# An antibody Fv against an HTH cro/C1-type domain-containing protein

Our target is an HTH cro/C1-type domain-containing protein: MNMFNPPHPGEFIKEVFLEPYGISYRTVAAKLKVSPSTFQRLIKQQSNVTPEMALRLSKTLGRSPESWLIMQDNYNLWQAKQNLNIDEVEKLAIPV

Our starting Fv, numbered sequentially along each chain, is: VH: QVQLQQSGPRLVRPSQTLSLTCAISGDSITNSSVGWSWIRQSPSRGLEWLGRTSYYGKWYNKYAVSVESRITVNPDTSRNQFTLQLNSVTPEDTALYYCAREENGDRGGFHFDYWGQGTLVTVSS VL: QSALTQPASVSGSPGQSITISCTGTSSDVGLVGNVHWYQQHPDKAPKVLLYEDKNRPSGVSSRFSGSKSGNTASLTISGLQAEDQADYHCQSQGKSRREVFGGGTKLTVL

Structure prediction before any mutation:
Amino acid sequence: MNMFNPPHPGEFIKEVFLEPYGISYRTVAAKLKVSPSTFQRLIKQQSNVTPEMALRLSKTLGRSPESWLIMQDNYNLWQAKQNLNIDEVEKLAIPV
Amino acid sequence: QVQLQQSGPRLVRPSQTLSLTCAISGDSITNSSVGWSWIRQSPSRGLEWLGRTSYYGKWYNKYAVSVESRITVNPDTSRNQFTLQLNSVTPEDTALYYCAREENGDRGGFHFDYWGQGTLVTVSS
Amino acid sequence: QSALTQPASVSGSPGQSITISCTGTSSDVGLVGNVHWYQQHPDKAPKVLLYEDKNRPSGVSSRFSGSKSGNTASLTISGLQAEDQADYHCQSQGKSRREVFGGGTKLTVL
């Protein structure tokens, strides 16, 4: 499913959960049971959501673990579209 | 067919709040494949994107840096519409205001495929 | 100042070709499919003319074409007609996920 302008999960967390409520990233890292630096890398978009992190995020912030993973995949796919000249990639002719 | 119909007052006094409404027909404001934006146009600054709301099970808002301290974009799912609120306006906020739908193209470019009719708002004492 | 630079005006005679440029940074213009073009007649809302550098929506004449080289995108109008007299705007999304518009170009058909 093609999500409009898919955010990195770290940006989504910052702008949906942290900034509107004044919640610090350290508070969320404590609830997630990860180091502040691990969570900070996610918020700064310097790491991907792993399956383990998706489970932690689901428990702490809601949404399904799959929803968190899909958001990460949509962002990564969007980035790849911006940097890859897909027109040079060829179709494989498959006999019917 | 998607149509965007704008409404709101055309005159606002300095320091007050500018408020405009965009009603959507032919699409849902909760369509997660599109975004809902406000854009304004003035002779001195041309077209200027102000902000966007998008729905991903929760509302995700993004605002232009130039107005982020004063702007709110509010979705209303029951009326299938979204509003612009711009606080503490000055004469520099005088402009033609548009709402627009934003979509991904096949290559991930984000462009505005449907626009409202425009509302000229004058900020004057 | 707009992050995307367009000439303030261009002009041409009927039947000629003209080109309007849109220049920015690698992140604003240089990414694949990152530039979009709008045509705006007087007293009308902008209308998407080209998206993702070169794609024409249904109903847009093939006289309009887009290209990009480095950090400069170009809109070319061939076979210029009186009805092409309008303002033309380029737009992209920068790396902060905020939309940016060029300053606009007024096309005059002589």

Every structure and outcome here comes from computational prediction, and nothing is measured in a lab.

## Heavy-chain loops and light CDR-L1

We begin with heavy S33K, which computationally binds about as well as the reference, our best design so far and for now the starting Fv. In CDR-H1, serine hydrogen-bonds to the backbone of target N2, while lysine only grazes target N2 and F4. That bond seems dispensable, but with nothing gained, serine stays.

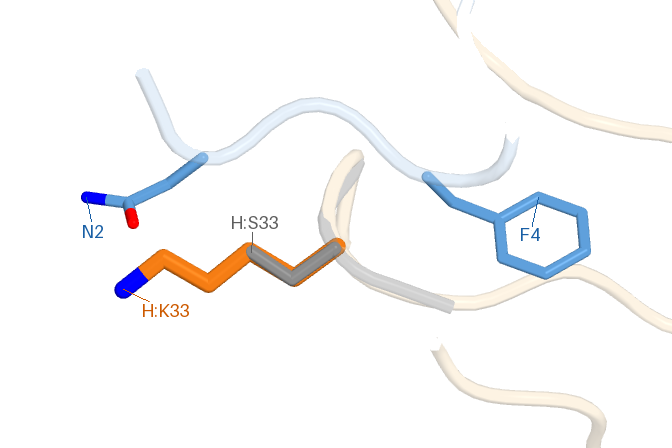
Heavy S33K is shown with the old side chain gray, the new one orange, and target N2 and F4 blue. These views use one predicted model apiece and draw its polar contacts as dashes; only those that persist from model to model count as bonds in the text.

Next is heavy R107P, and predicted binding deteriorates. This CDR-H3 arginine forms a salt bridge with target D87, and its backbone hydrogen-bonds to target Q82. Proline removes the charge and constrains the loop. Either could matter, but the candidate cannot be placed reliably on the target.

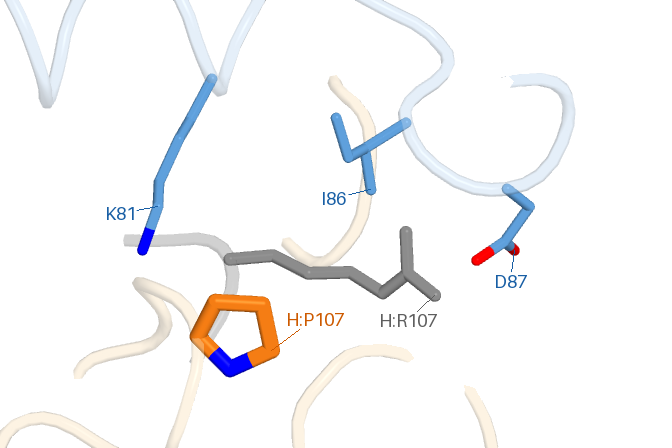
Heavy R107P appears with target K81, I86 and D87.

With heavy K58F + heavy F110L, the Fv is expected to rank alongside the reference. In CDR-H2, heavy 58 trades packing against target V16 and F17 for F12 and R63. In CDR-H3, leucine keeps target F4 and N5 but loses W78. Heavy Y56 and Y60 also lose contacts, so gains and losses may cancel. Neither mutation is kept.

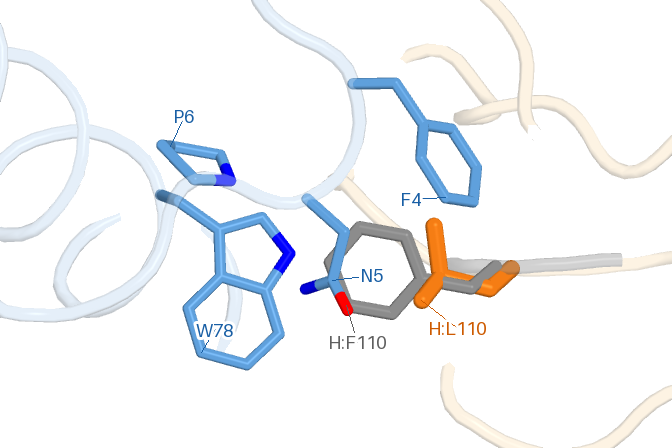
Heavy F110L appears with target F4, N5, P6 and W78.

The candidate carrying heavy Y56D + light V32R is computed to bind less well than the reference. Heavy Y56 rests against target M3, P7 and F12, while light V32, in CDR-L1, lies against target Q82. Both mutations put charge on a packing side chain, but without a trustworthy pose we cannot say what gives way.

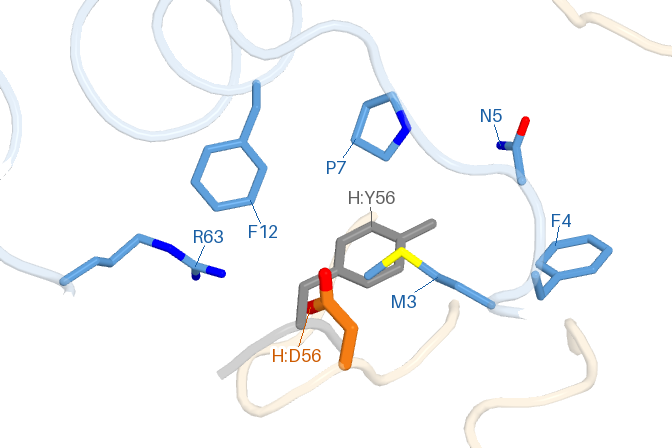
Heavy Y56D appears with target M3, F4, N5, P7, F12 and R63.

For heavy R107Y + light V32I, predicted binding falls relative to the reference. Tyrosine cannot reproduce the salt bridge to target D87, whereas isoleucine adds just one carbon beside target Q82. The lost charge is a plausible cause, though the mutations come together and the pose is uncertain.

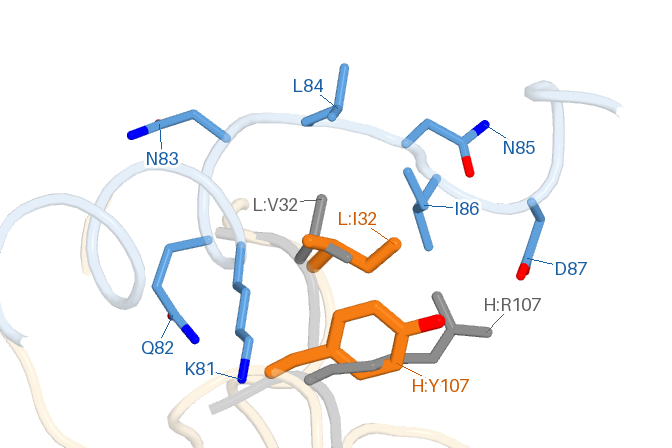
Light V32I + heavy R107Y is laid onto the earlier design's pose, with target K81 through D87.

With heavy Y56M + heavy K58I + light V32I, the Fv is predicted to rank above the reference. Methionine keeps the packing against target M3, P7 and F12, while giving up tyrosine's hydrogen bonds to the target backbone at F4 and N5. Heavy I58 covers target F12 and V16, and light I32 extends from target Q82 to N83, L84 and N85.

Nonpolar packing seems to outweigh the losses, which include heavy Y60's contacts with target E11. We cannot credit any single mutation, and all three enter the new reference.

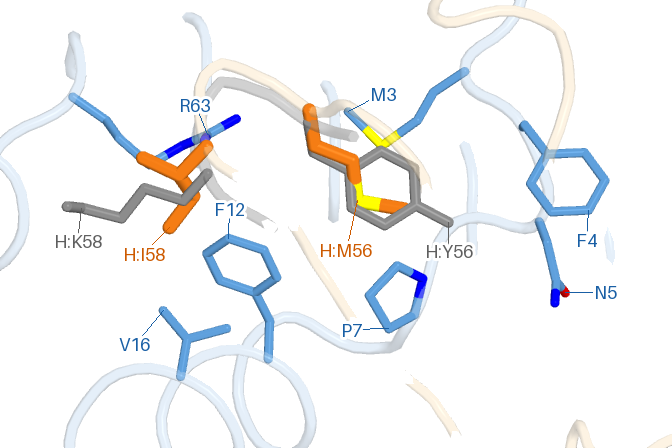
Heavy Y56M + heavy K58I appears with target M3, F4, N5, P7, F12, V16 and R63.

## Around the target's N-terminal loop

Computationally, light R97Y compares unfavorably with this reference. The CDR-L3 arginine hydrogen-bonds to target N5 and P6 and pairs with target E11. Tyrosine reaches target Y75 and W78 and keeps the P6 backbone bond, but loses the N5 bonds and the salt bridge. Apparently the added packing cannot replace those polar contacts.

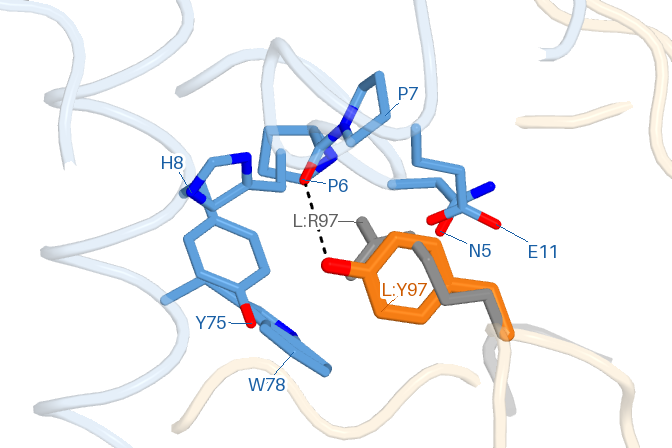
Light R97Y appears with target N5, P6, P7, H8, E11, Y75 and W78.

Now take heavy S32T + heavy G35M + light K54N, where predicted binding deteriorates sharply. Heavy 32 loses its backbone-to-backbone bond with target F4, and heavy 35, which grazed F4, has no stable contact as methionine. In CDR-L2, light 54 loses its salt bridge to target D87. The pose shifts, taking heavy M56 off target M3 and P7. A bulky replacement for glycine might disturb CDR-H1, but we cannot separate the three effects.

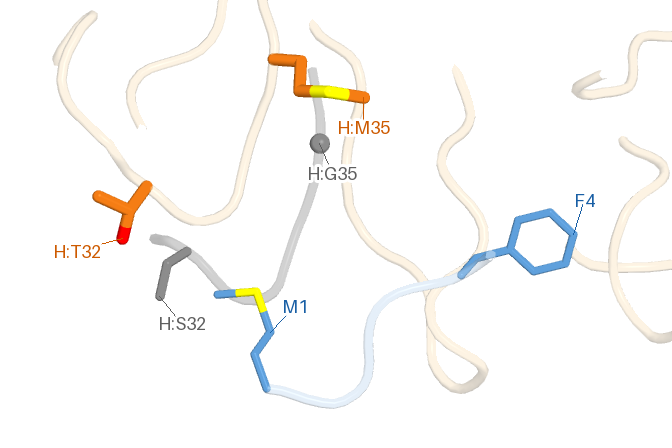
Heavy S32T + heavy G35M appears with target M1 and F4.

With heavy R107I + heavy F110Y, the Fv is expected to rank below the reference. Isoleucine exchanges the target D87 salt bridge for contacts with target K81, and tyrosine holds target F4 and N5 but loses W78. All three candidates lacking heavy R107 fall behind, which suggests its charge matters.

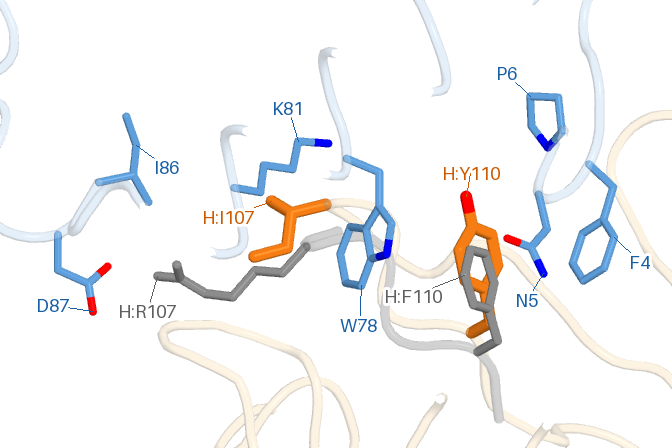
Heavy R107I + heavy F110Y appears with target F4, N5, P6, W78, K81, I86 and D87.

The candidate carrying heavy S33R + light R97N is computed to bind comparably to the reference. Heavy R33 settles against target N2, which the reference's serine only brushes. Light N97 loses the target E11 salt bridge and P6 bond but, unlike tyrosine, keeps both hydrogen bonds to target N5. Those bonds may be what counts, although heavy R33 could be compensating. The reference stands.

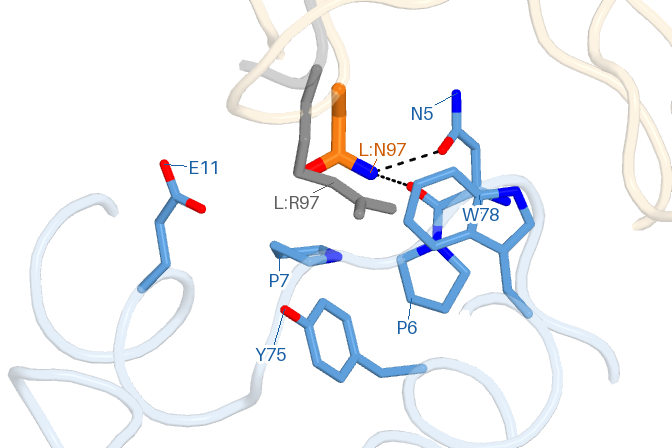
Light R97N appears with target N5, P6, P7, E11, Y75 and W78.

For light G94L, predicted binding is essentially unchanged. This CDR-L3 glycine scarcely reaches target W78, and leucine finds no lasting partner. Nonpolar bulk presumably earns nothing without a surface to cover, so glycine stays.

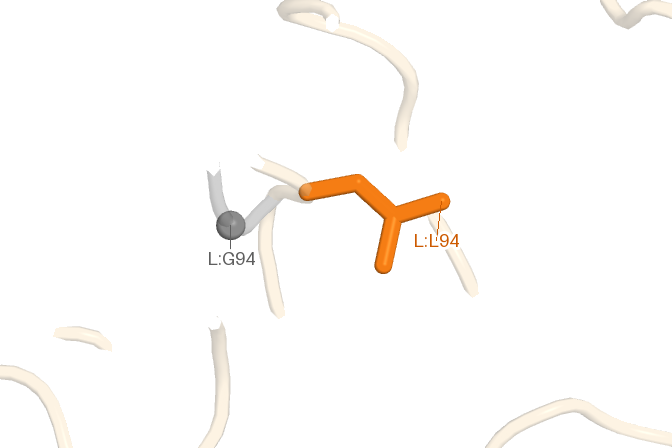
Light G94L appears with no target residue close enough to draw.

With heavy M56D, the Fv is predicted to rank below the reference. Aspartate gains a salt bridge to target R63 and still touches M3, but abandons P7 and F12. As the earlier heavy Y56D candidate also suggests, this hydrophobic patch seems to prefer a larger, uncharged side chain.

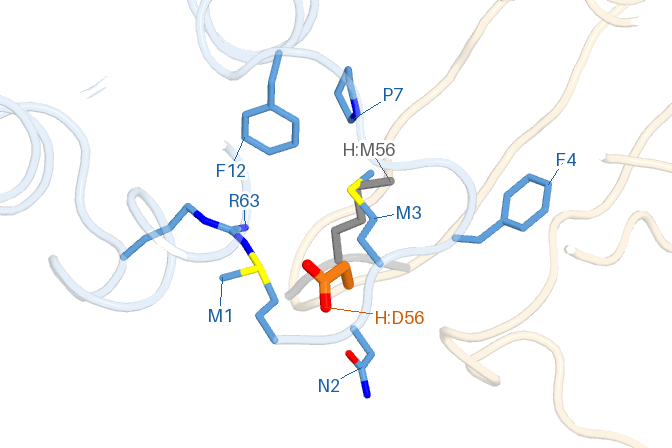
Heavy M56D appears with target M1 through F4, P7, F12 and R63.

## CDR-H3 between target F4 and W78

Computationally, heavy E102I + heavy G108F compares favorably with the reference. Isoleucine touches target F4 as glutamate does, but without placing a charge beside the ring. Heavy G108 offers a backbone hydrogen bond to target W78, whereas phenylalanine nestles against target P6, L77, W78 and K81. Either mutation could help by burying nonpolar surface, and both carry forward.

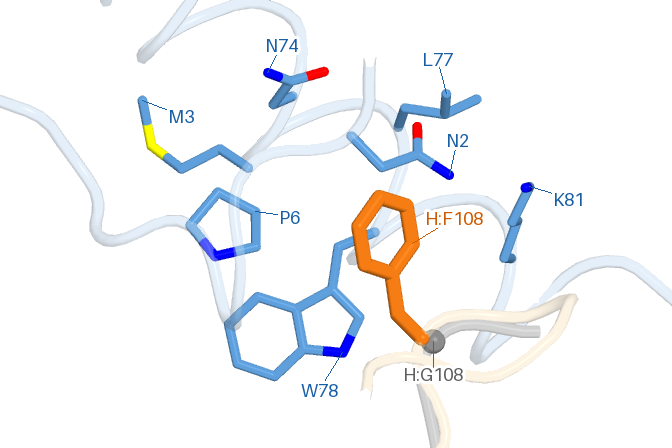
Heavy G108F appears with target N2, M3, P6, N74, L77, W78 and K81.

Next is heavy F110V, and predicted binding improves on the updated reference. Valine keeps target F4 and N5 and releases W78, while light R97 regains a hydrogen bond to target N5 lost in the previous step. Leucine and tyrosine also release target W78, with no gain, but in candidates that carry other mutations and lack heavy F108. Perhaps a smaller neighbor fits better once that ring covers the tryptophan, though the contacts don't settle it. Valine joins the reference.

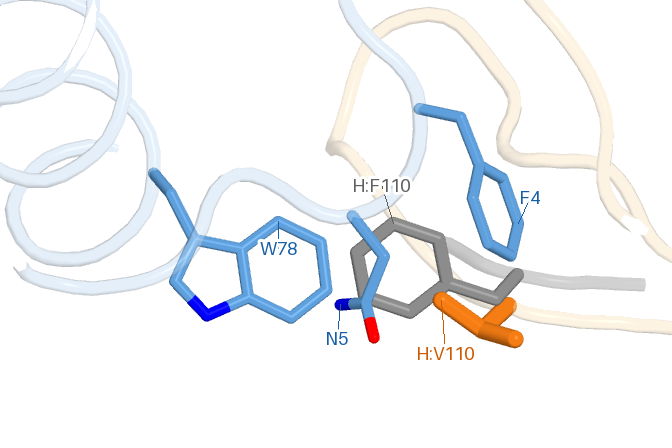
Heavy F110V appears with target F4, N5 and W78.

With heavy N104L, the Fv is expected to rank below the reference. Leucine still lies against target F4 but cannot make asparagine's hydrogen bond to the target N5 backbone, and heavy R52 loses its own bond to N5. This position appears to need a polar group, so asparagine stays.

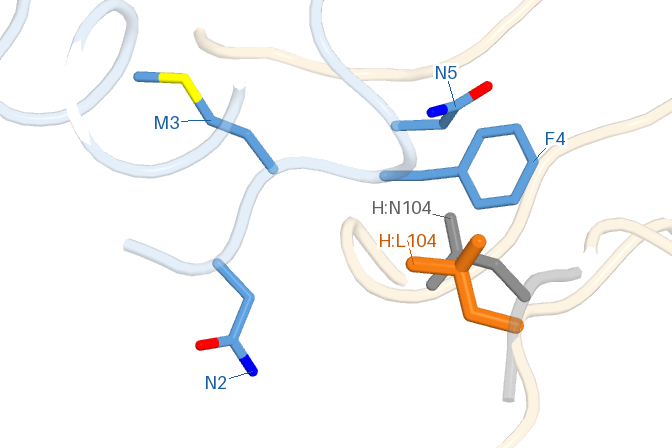
Heavy N104L appears with target N2, M3, F4 and N5.

## The whole interface

Our best design overall carries heavy Y56M + heavy K58I + heavy E102I + heavy G108F + heavy F110V + light V32I. Its predicted binding ranks far above that of the starting Fv, and its interface is modelled with confidence.

Here is its sequence: VH: QVQLQQSGPRLVRPSQTLSLTCAISGDSITNSSVGWSWIRQSPSRGLEWLGRTSYMGIWYNKYAVSVESRITVNPDTSRNQFTLQLNSVTPEDTALYYCARIENGDRFGVHFDYWGQGTLVTVSS VL: QSALTQPASVSGSPGQSITISCTGTSSDVGLIGNVHWYQQHPDKAPKVLLYEDKNRPSGVSSRFSGSKSGNTASLTISGLQAEDQADYHCQSQGKSRREVFGGGTKLTVL

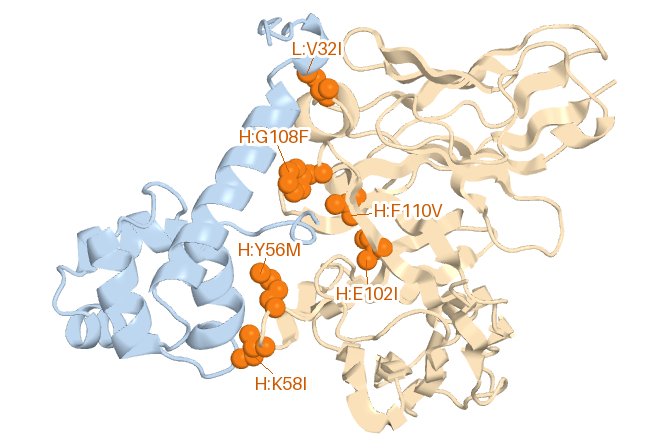
The final complex shows the target in pale blue, the binder in pale orange, and side chains differing from the start as orange spheres.

So what does this target want? The predictions favor nonpolar side chains at heavy 56 and 58, over target M3, P7, F12 and V16. In CDR-H3, they favor isoleucine at heavy 102 against target F4, together with an aromatic ring at heavy 108 against target L77 and W78, and a compact valine at heavy 110. Light I32 follows target Q82 through N85, though its own contribution is unresolved.

They also favor keeping the polar anchors: heavy S32's backbone bond to target F4, hydrogen-bonding side chains at heavy 104 and light 97 for target N5, and positive charge at heavy 107, and possibly light 54, for target D87.

They argue against aspartate at heavy 56, against trading the target N5 hydrogen bonds for packing, and, more tentatively, against crowding CDR-H1 at heavy 32 and 35.